# Substitutions in a minibinder directed at shikimate kinase

The target was shikimate kinase from Bacillota.

Target sequence: MHYYNKSLLTPNGRRKDLINRIHILGVSCSGTSTLAKAMADRDGYQHFDIDDYYWLPAEVAFTKVRAIEDRVNLLQKSLQSHSKWVLSGSLCGWGDIFIPYFNLVIYISIPKDIRMIV

Starting minibinder: ELFRIYSRIPVITIENDGGITIYLYIMDRKKGPRPVRYITATSPAEAIRVATRFLREALKEDEGREELIEILVLAVREAFQ

Backbone model:
Amino acid sequence: MHYYNKSLLTPNGRRKDLINRIHILGVSCSGTSTLAKAMADRDGYQHFDIDDYYWLPAEVAFTKVRAIEDRVNLLQKSLQSHSKWVLSGSLCGWGDIFIPYFNLVIYISIPKDIRMIV
Amino acid sequence: ELFRIYSRIPVITIENDGGITIYLYIMDRKKGPRPVRYITATSPAEAIRVATRFLREALKEDEGREELIEILVLAVREAFQ
Repeated sequence: MHYYNKSLLTPNGRRKDLINRIHILGVSCSGTSTLAKAMADRDGYQHFDIDDYYWLPAEVAFTKVRAIEDRVNLLQKSLQSHSKWVLSGSLCGWGDIFIPYFNLVIYISIPKDIRMIV
Repeated sequence: ELFRIYSRIPVITIENDGGITIYLYIMDRKKGPRPVRYITATSPAEAIRVATRFLREALKEDEGREELIEILVLAVREAFQ
């Protein structure tokens, strides 16, 4: 059991920690993980990366896909064990069950031409 | 399409295509979806000023408004380094 502490107020008396369940998505190299890490470092969010749930550990990363039931079970446990988190990456094709969990979504888009140069 | 998936959740979309475009869609659980607003700016500072002003007017008595603004500021800065 837990309760409020004084860290819920900003220095100017405003309420904080009302936006606790954030999903960040976008194209590769769009800065989604960078933003998630900055939020973790500055504001105390626990950062979860969807790639850690989607892929099985393998000698060559990103080659063995975890079964959908296992992805859901692992992610659900992680999100339920933390009250303030940011999740980065795509849930397309398997993670619709988590949509009601979010209270903010951030989408970062870099046009295709700019991304190809980088 | 994004709003169909997240119909009851605020969404911030940031595009970096030679300029800065921010789309703001705010879901009010009592009043339904808020209109999408886009902001075009030539610098991150301008984008932040315009988006902040808009959010303060659009979310006038929303308890989470200032927290959302702080998140927007961080997101814009990180998108442009």

All structures and outcomes were computed, and real binding may differ from these predictions.

## Design 1: P10L, L24I and D62E

With P10L, L24I and D62E, predicted binding was far weaker than at the start, and no reliable complex emerged. Binder P10, in the first strand, had hydrogen-bonded to the backbone of target V105. Neither L24 nor D62 had made consistent contact, and the cause remained unclear.

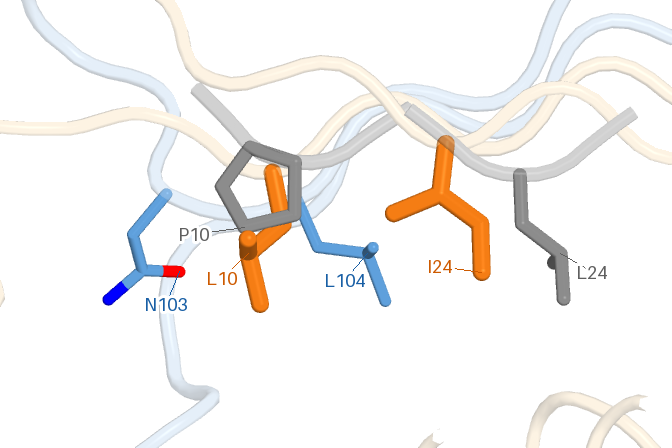
P10L and L24I are shown with target N103 and L104, with old side chains gray, new ones orange and target residues blue. Only one of the repeated predictions is pictured each time, with dashes for its possible hydrogen bonds; the text follows the consensus of the predictions, so the two can differ.

## Design 2: I5R, I14V and E67R

The substitutions I5R, I14V and E67R scored far below the starting design, leaving the binder's placement uncertain. Binder I5 had touched target I99, and I14 had paired with target Y107 and S109. E67, in the second helix, had hydrogen-bonded to the backbone of the target's D17–I19 loop, whose amide groups would suit a carboxylate better than arginine.

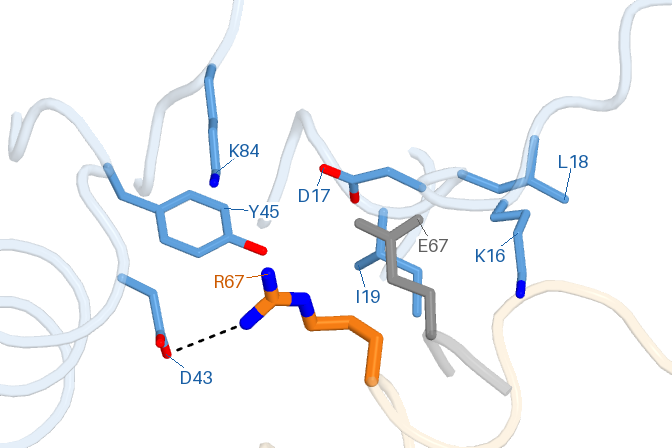
E67R is shown with target K16–I19, D43 and Y45.

## Design 3: L2M, I9L and E67S

Together, L2M, I9L and E67S were expected to reduce affinity sharply, and gave no dependable structure. Binder L2 had rested on target Y107, and I9 on target F102–L104. Both stayed hydrophobic, whereas serine at 67 may have been too short to reach the target loop.

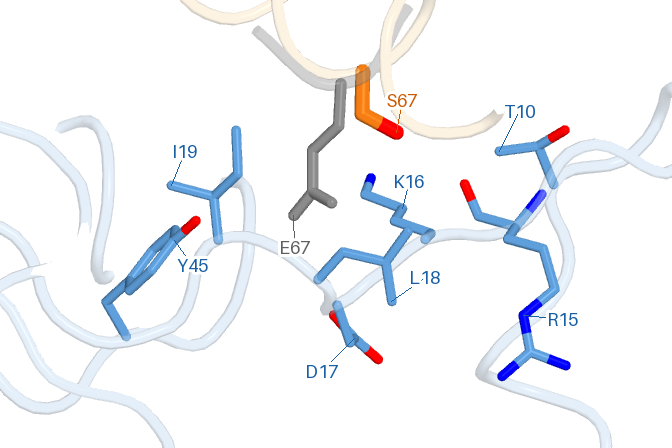
E67S is shown on the earlier pose with target R15–I19.

## Design 4: I14P, E67R and L68F

Combining I14P, E67R and L68F made predicted binding much weaker, with no credible docking. Proline lacks an amide hydrogen and could have disrupted strand pairing at 14. Phenylalanine might also have crowded target I19 and L104, which binder L68 had contacted.

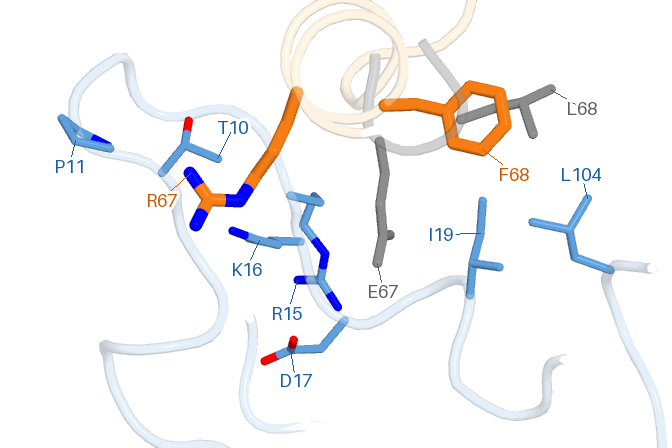
E67R and L68F are shown on the earlier pose with target D17, I19 and L104.

## Design 5: I9H, E67L and L74D

The design carrying I9H, E67L and L74D scored far below the start and could not be placed reliably. Leucine at 67 had no side-chain hydrogen-bonding groups, while positions 9 and 74 became polar. Aspartate seemed poorly suited to target L35, A38 and M39, which binder L74 had covered.

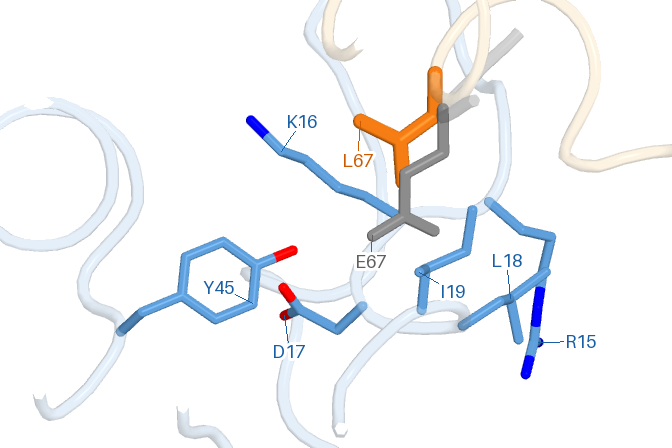
E67L is shown on the earlier pose with target R15–I19.

## Design 6: I12L, E67P and L68M

A large loss of affinity was predicted for I12L, E67P and L68M, and the complex was unresolved. Binder I12 and L68 had both touched target L104, and their replacements were conservative. Proline at 67 removed the carboxylate and may have distorted the helix.

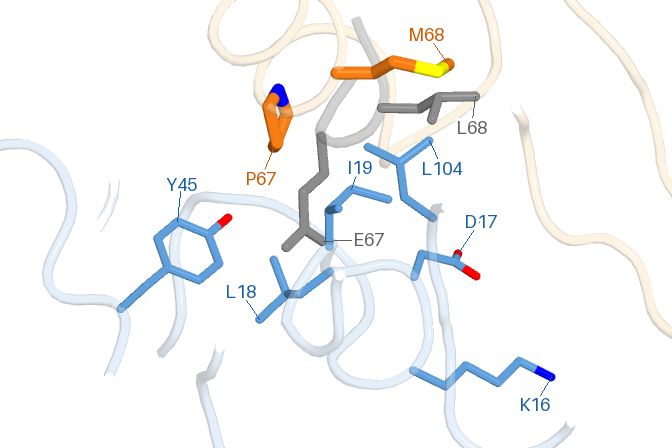
E67P and L68M are shown with target D17–I19 and L104.

## Design 7: R8F, P10L and E70D

With R8F, P10L and E70D, predicted binding was stronger, and this became the working design. The binder's first strand slid along the target's. Position 8, previously without a stable contact, formed backbone hydrogen bonds with target N103 and V105. Binder L10 lay against target L104 and paired with Y107 as well as V105, while binder I12 reached target S109. D70 kept its predecessor's backbone hydrogen bond to target R42.

Replacing proline plausibly allowed fuller pairing, although design 1 showed that P10L did not guarantee a gain.

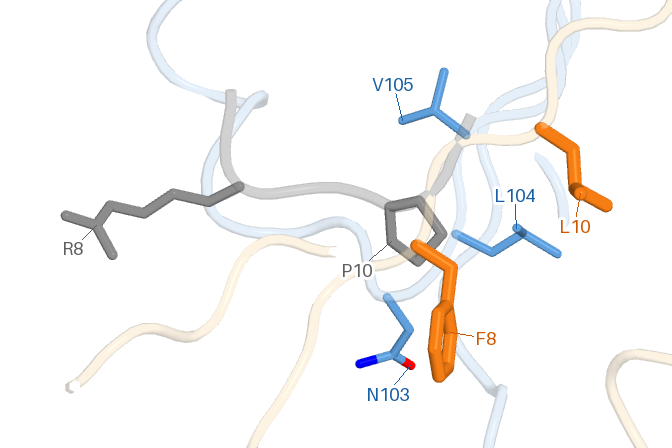
P10L and R8F are shown with target N103, L104 and V105.

## Design 8: T13S, I71W and E78M

Adding T13S, I71W and E78M gave a result far below the working design. Binder I71 had sat against target I19, M39 and L104; tryptophan left I19 and reached I22 and Y45, perhaps displacing the helix. Binder S13 only grazed target S109, and M78 lost the contact with target A38.

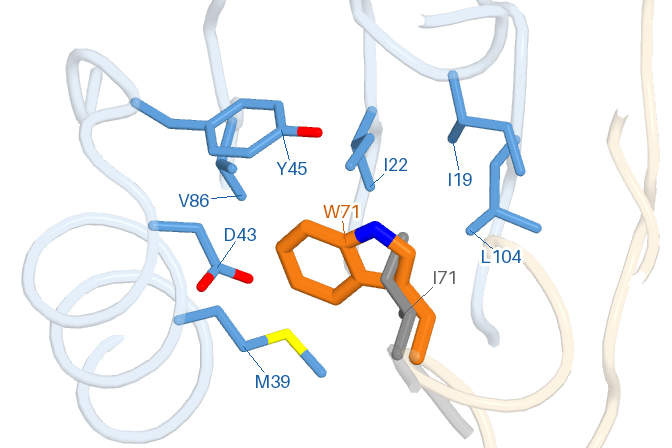
I71W is shown with target I19, I22, M39, Y45 and L104.

## Design 9: R4F, D70N and A75L

The combination R4F, D70N and A75L was expected to reduce affinity greatly. Position 4 remained unengaged, and N70 lost the bond to target R42. Leucine at 75 reached target I106 as well as L35, but binder L74 parted from L35, suggesting crowding.

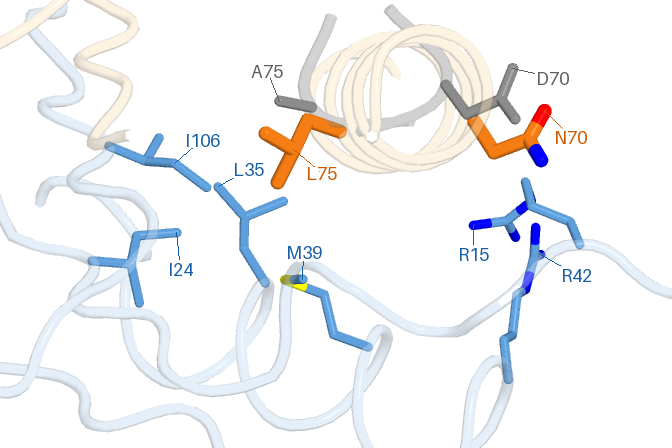
A75L and D70N are shown with target L35, R42 and I106.

## Design 10: L10F, E15L and L74F

The substitutions L10F, E15L and L74F were expected to enhance affinity and entered the working design. Binder F10 kept its backbone pairing and extended from target L104 to I106. F74 covered the same target L35, A38, M39 and R42 as leucine, and D70 now formed a salt bridge with R42. Position 15 still only brushed target P111. The rings may have filled these hydrophobic surfaces better, but neither was tested alone.

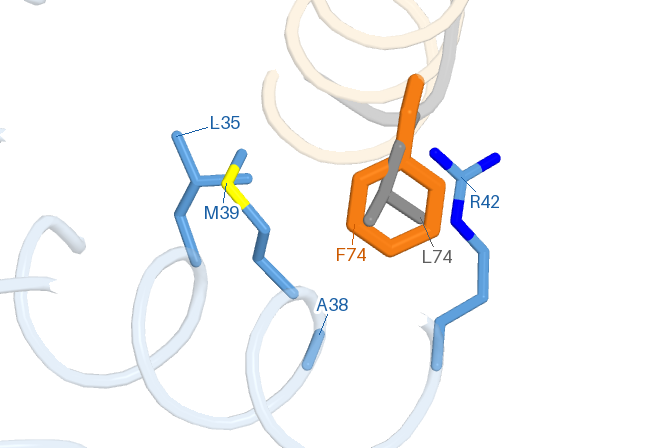
L74F is shown with target L35, A38, M39 and R42.

## Design 11: F10I, A75G and E78V

Predicted binding weakened with F10I, A75G and E78V. Binder I10 retained its pairing but no longer reached target I106. G75 scarcely met target L35, although V78 still touched it. Reduced hydrophobic coverage was a plausible cause.

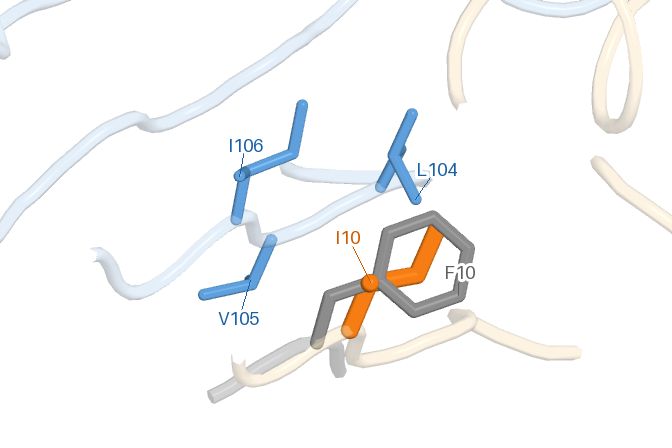
F10I is shown with target L104, V105 and I106.

## Design 12: V11I, E67Y and A75T

The design with V11I, E67Y and A75T scored level with the working design and was not adopted. Binder Y67 exchanged glutamate's hydrogen bonds to the target loop for bonds to target D43 and Y45, while still touching I19. Binder I11 stayed on target Y107, and T75 moved from target L35 to I106. Glutamate at 67 was therefore replaceable here, possibly because tyrosine found other polar partners.

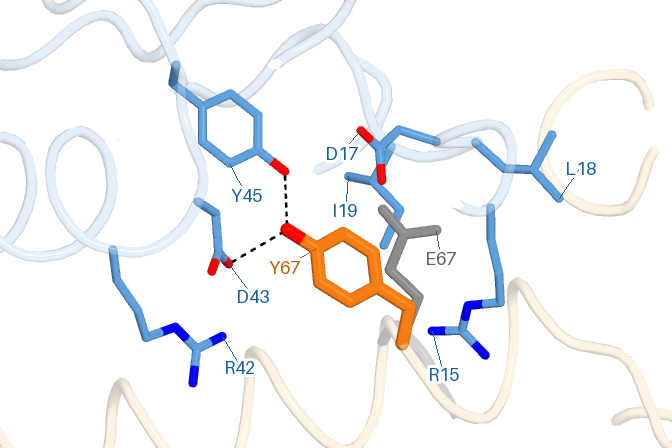
E67Y is shown with target D17–I19, D43 and Y45.

## Design 13: F8E, F10L and F74E

Introducing F8E, F10L and F74E left predicted binding far weaker, without a trustworthy complex. Leucine at 10 had been accommodated in design 7, so the new charges seemed likelier causes. One fell in the pairing strand, and the other replaced the ring covering target L35, A38 and M39.

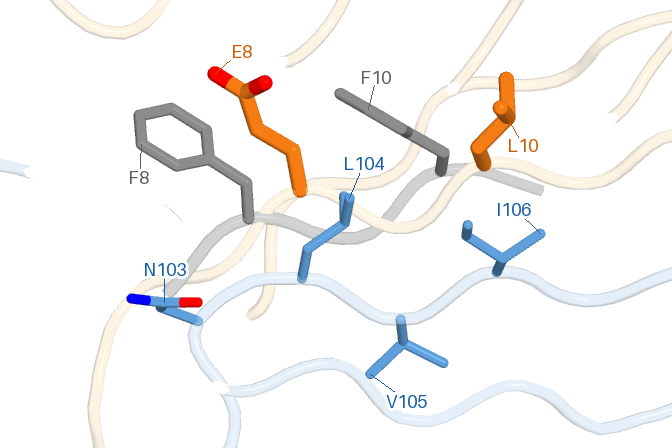
F10L and F8E are shown with target N103–I106.

## Design 14: F3E, E63Q and I71A

The set F3E, E63Q and I71A scored below the working design. The binder shifted, with E3 losing phenylalanine's contacts to target L18 and I19, and Q63 only skimming L18. Alanine at 71 hardly reached target M39 and L104, probably leaving the hydrophobic patch underfilled.

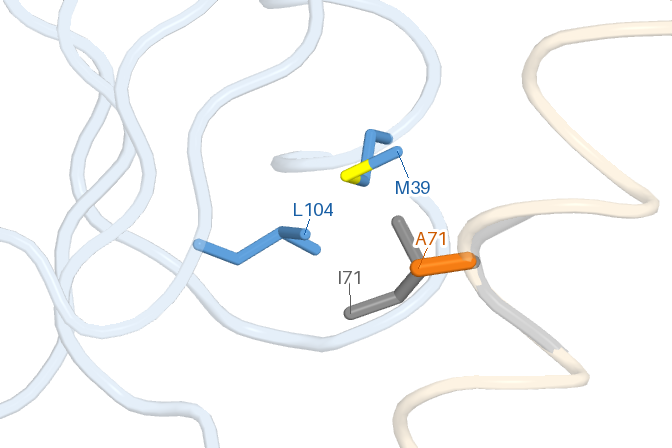
I71A is shown with target M39 and L104.

## Design 15: E67D, I71Y and F74W

Predicted affinity fell steeply with E67D, I71Y and F74W. In an altered pose, the shorter D67 lost the hydrogen bonds to target D17–I19. Binder Y71 bonded to target D43 and Y45, and W74 retained phenylalanine's partners. As in design 8, a ring at 71 reached further without overall benefit, possibly through excess bulk.

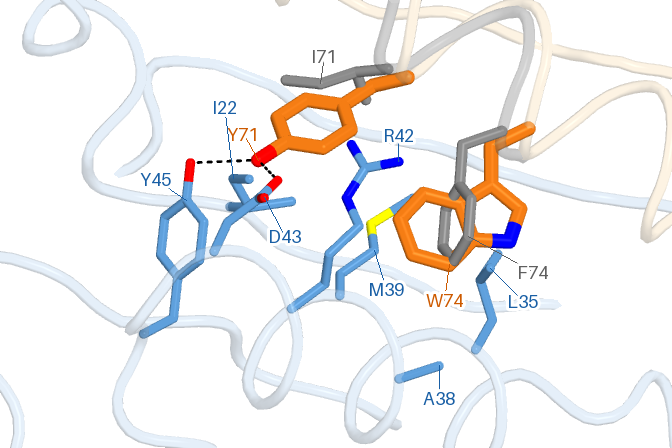
I71Y and F74W are shown with target L35, M39, R42, D43 and Y45.

## Design 16: E63G, G64A and E78I

Together, E63G, G64A and E78I scored far below the working design. Binder G63 left target L18 for a backbone bond to target T10, A64 made only glancing contacts, and I78 spread from target L35 to T34 and A38. The binder also moved, and F8 lost its strand pairing. Relocating a glycine may have reshaped the entrance to the helix.

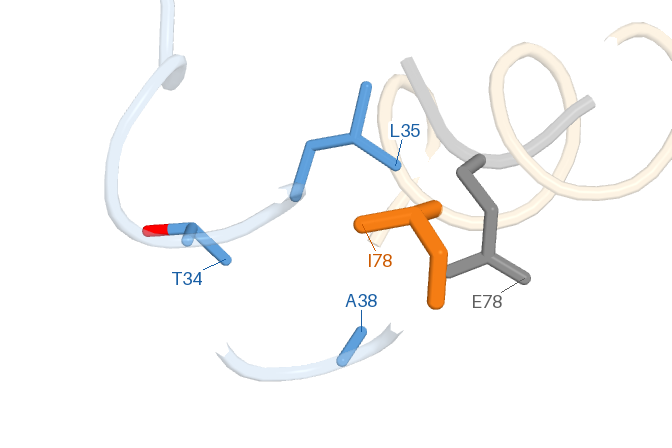
E78I is shown with target T34, L35 and A38.

## Design 17: L68K, F74L and E78M

The substitutions L68K, F74L and E78M were expected to reduce affinity. Binder K68 kept target I19 but lost L104, and L74 lost target A38. M78 gained target T34 and A38, which apparently did not offset the thinner hydrophobic packing elsewhere.

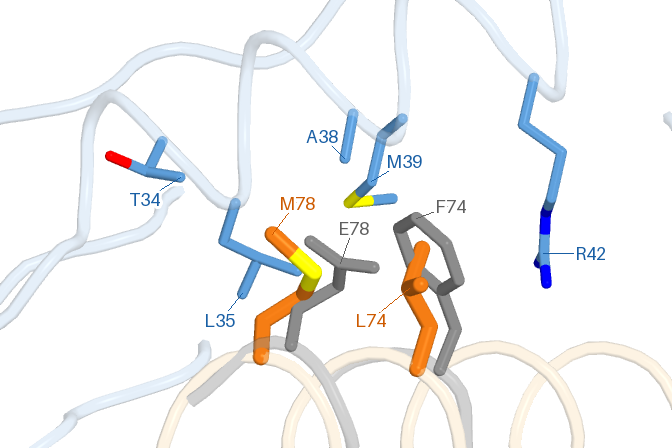
F74L and E78M are shown with target T34, L35, A38, M39 and R42.

## Design 18: F10P, E63Y and E67D

With F10P, E63Y and E67D, predicted binding was much weaker. Binder P10 lost target I106 and the backbone bond to Y107, while F8 came unpaired and the strand slipped toward its starting register, consistent with proline's missing amide hydrogen. Binder Y63 scarcely touched target L18, and D67 again fell short of bonding to the loop.

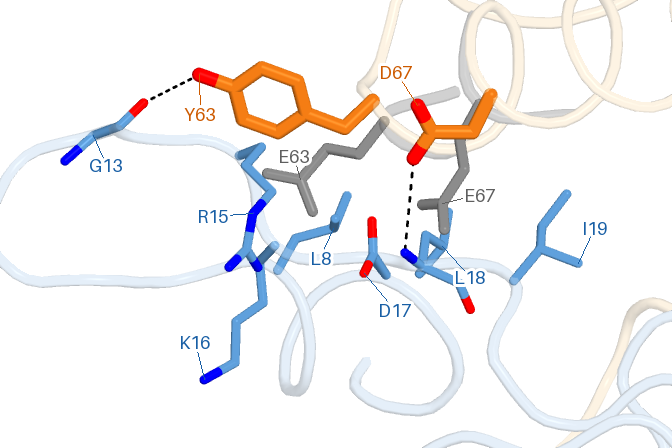
E67D and E63Y are shown with target K16–I19.

## What the predictions favored

Design 10 was the best overall and scored far above the start, with a confidently modelled interface. It carried R8F, P10F, E15L, E70D and L74F.

Final minibinder: ELFRIYSFIFVITILNDGGITIYLYIMDRKKGPRPVRYITATSPAEAIRVATRFLREALKEDEGREELIDILVFAVREAFQ

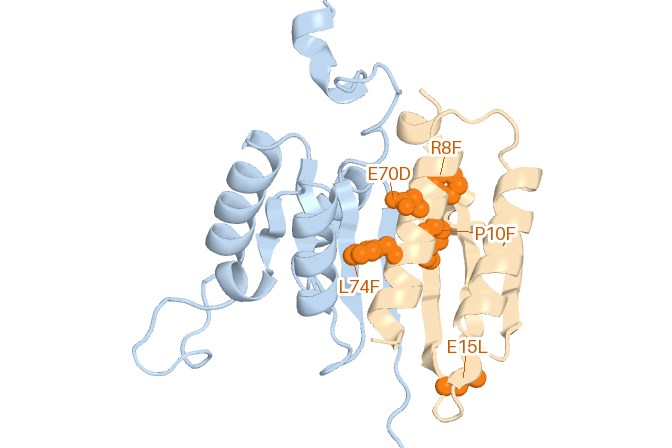
The final complex shows the target in pale blue, the binder in pale orange and the side chains changed from the start as orange spheres.

Because substitutions came in groups, individual preferences remained inferences. The predictions favored a proline-free strand pairing through binder positions 8, 10, 12 and 14 with target N103–S109, with phenylalanine at 8 and at 10, the latter covering target L104 and I106.

On the binder's helix, they favored medium-sized aliphatic residues at 68 and 71 against target I19 and L104, phenylalanine at 74 over target L35, A38 and M39, and a small side chain at 75. Aspartate at 70 suited target R42, and position 67 appeared to need a long hydrogen-bonding side chain, either glutamate for the target's D17–I19 backbone or tyrosine for its D43 and Y45. The predictions disfavored designs with charge at 8, 68 or 74, alanine or a large ring at 71, or a short residue or arginine at 67.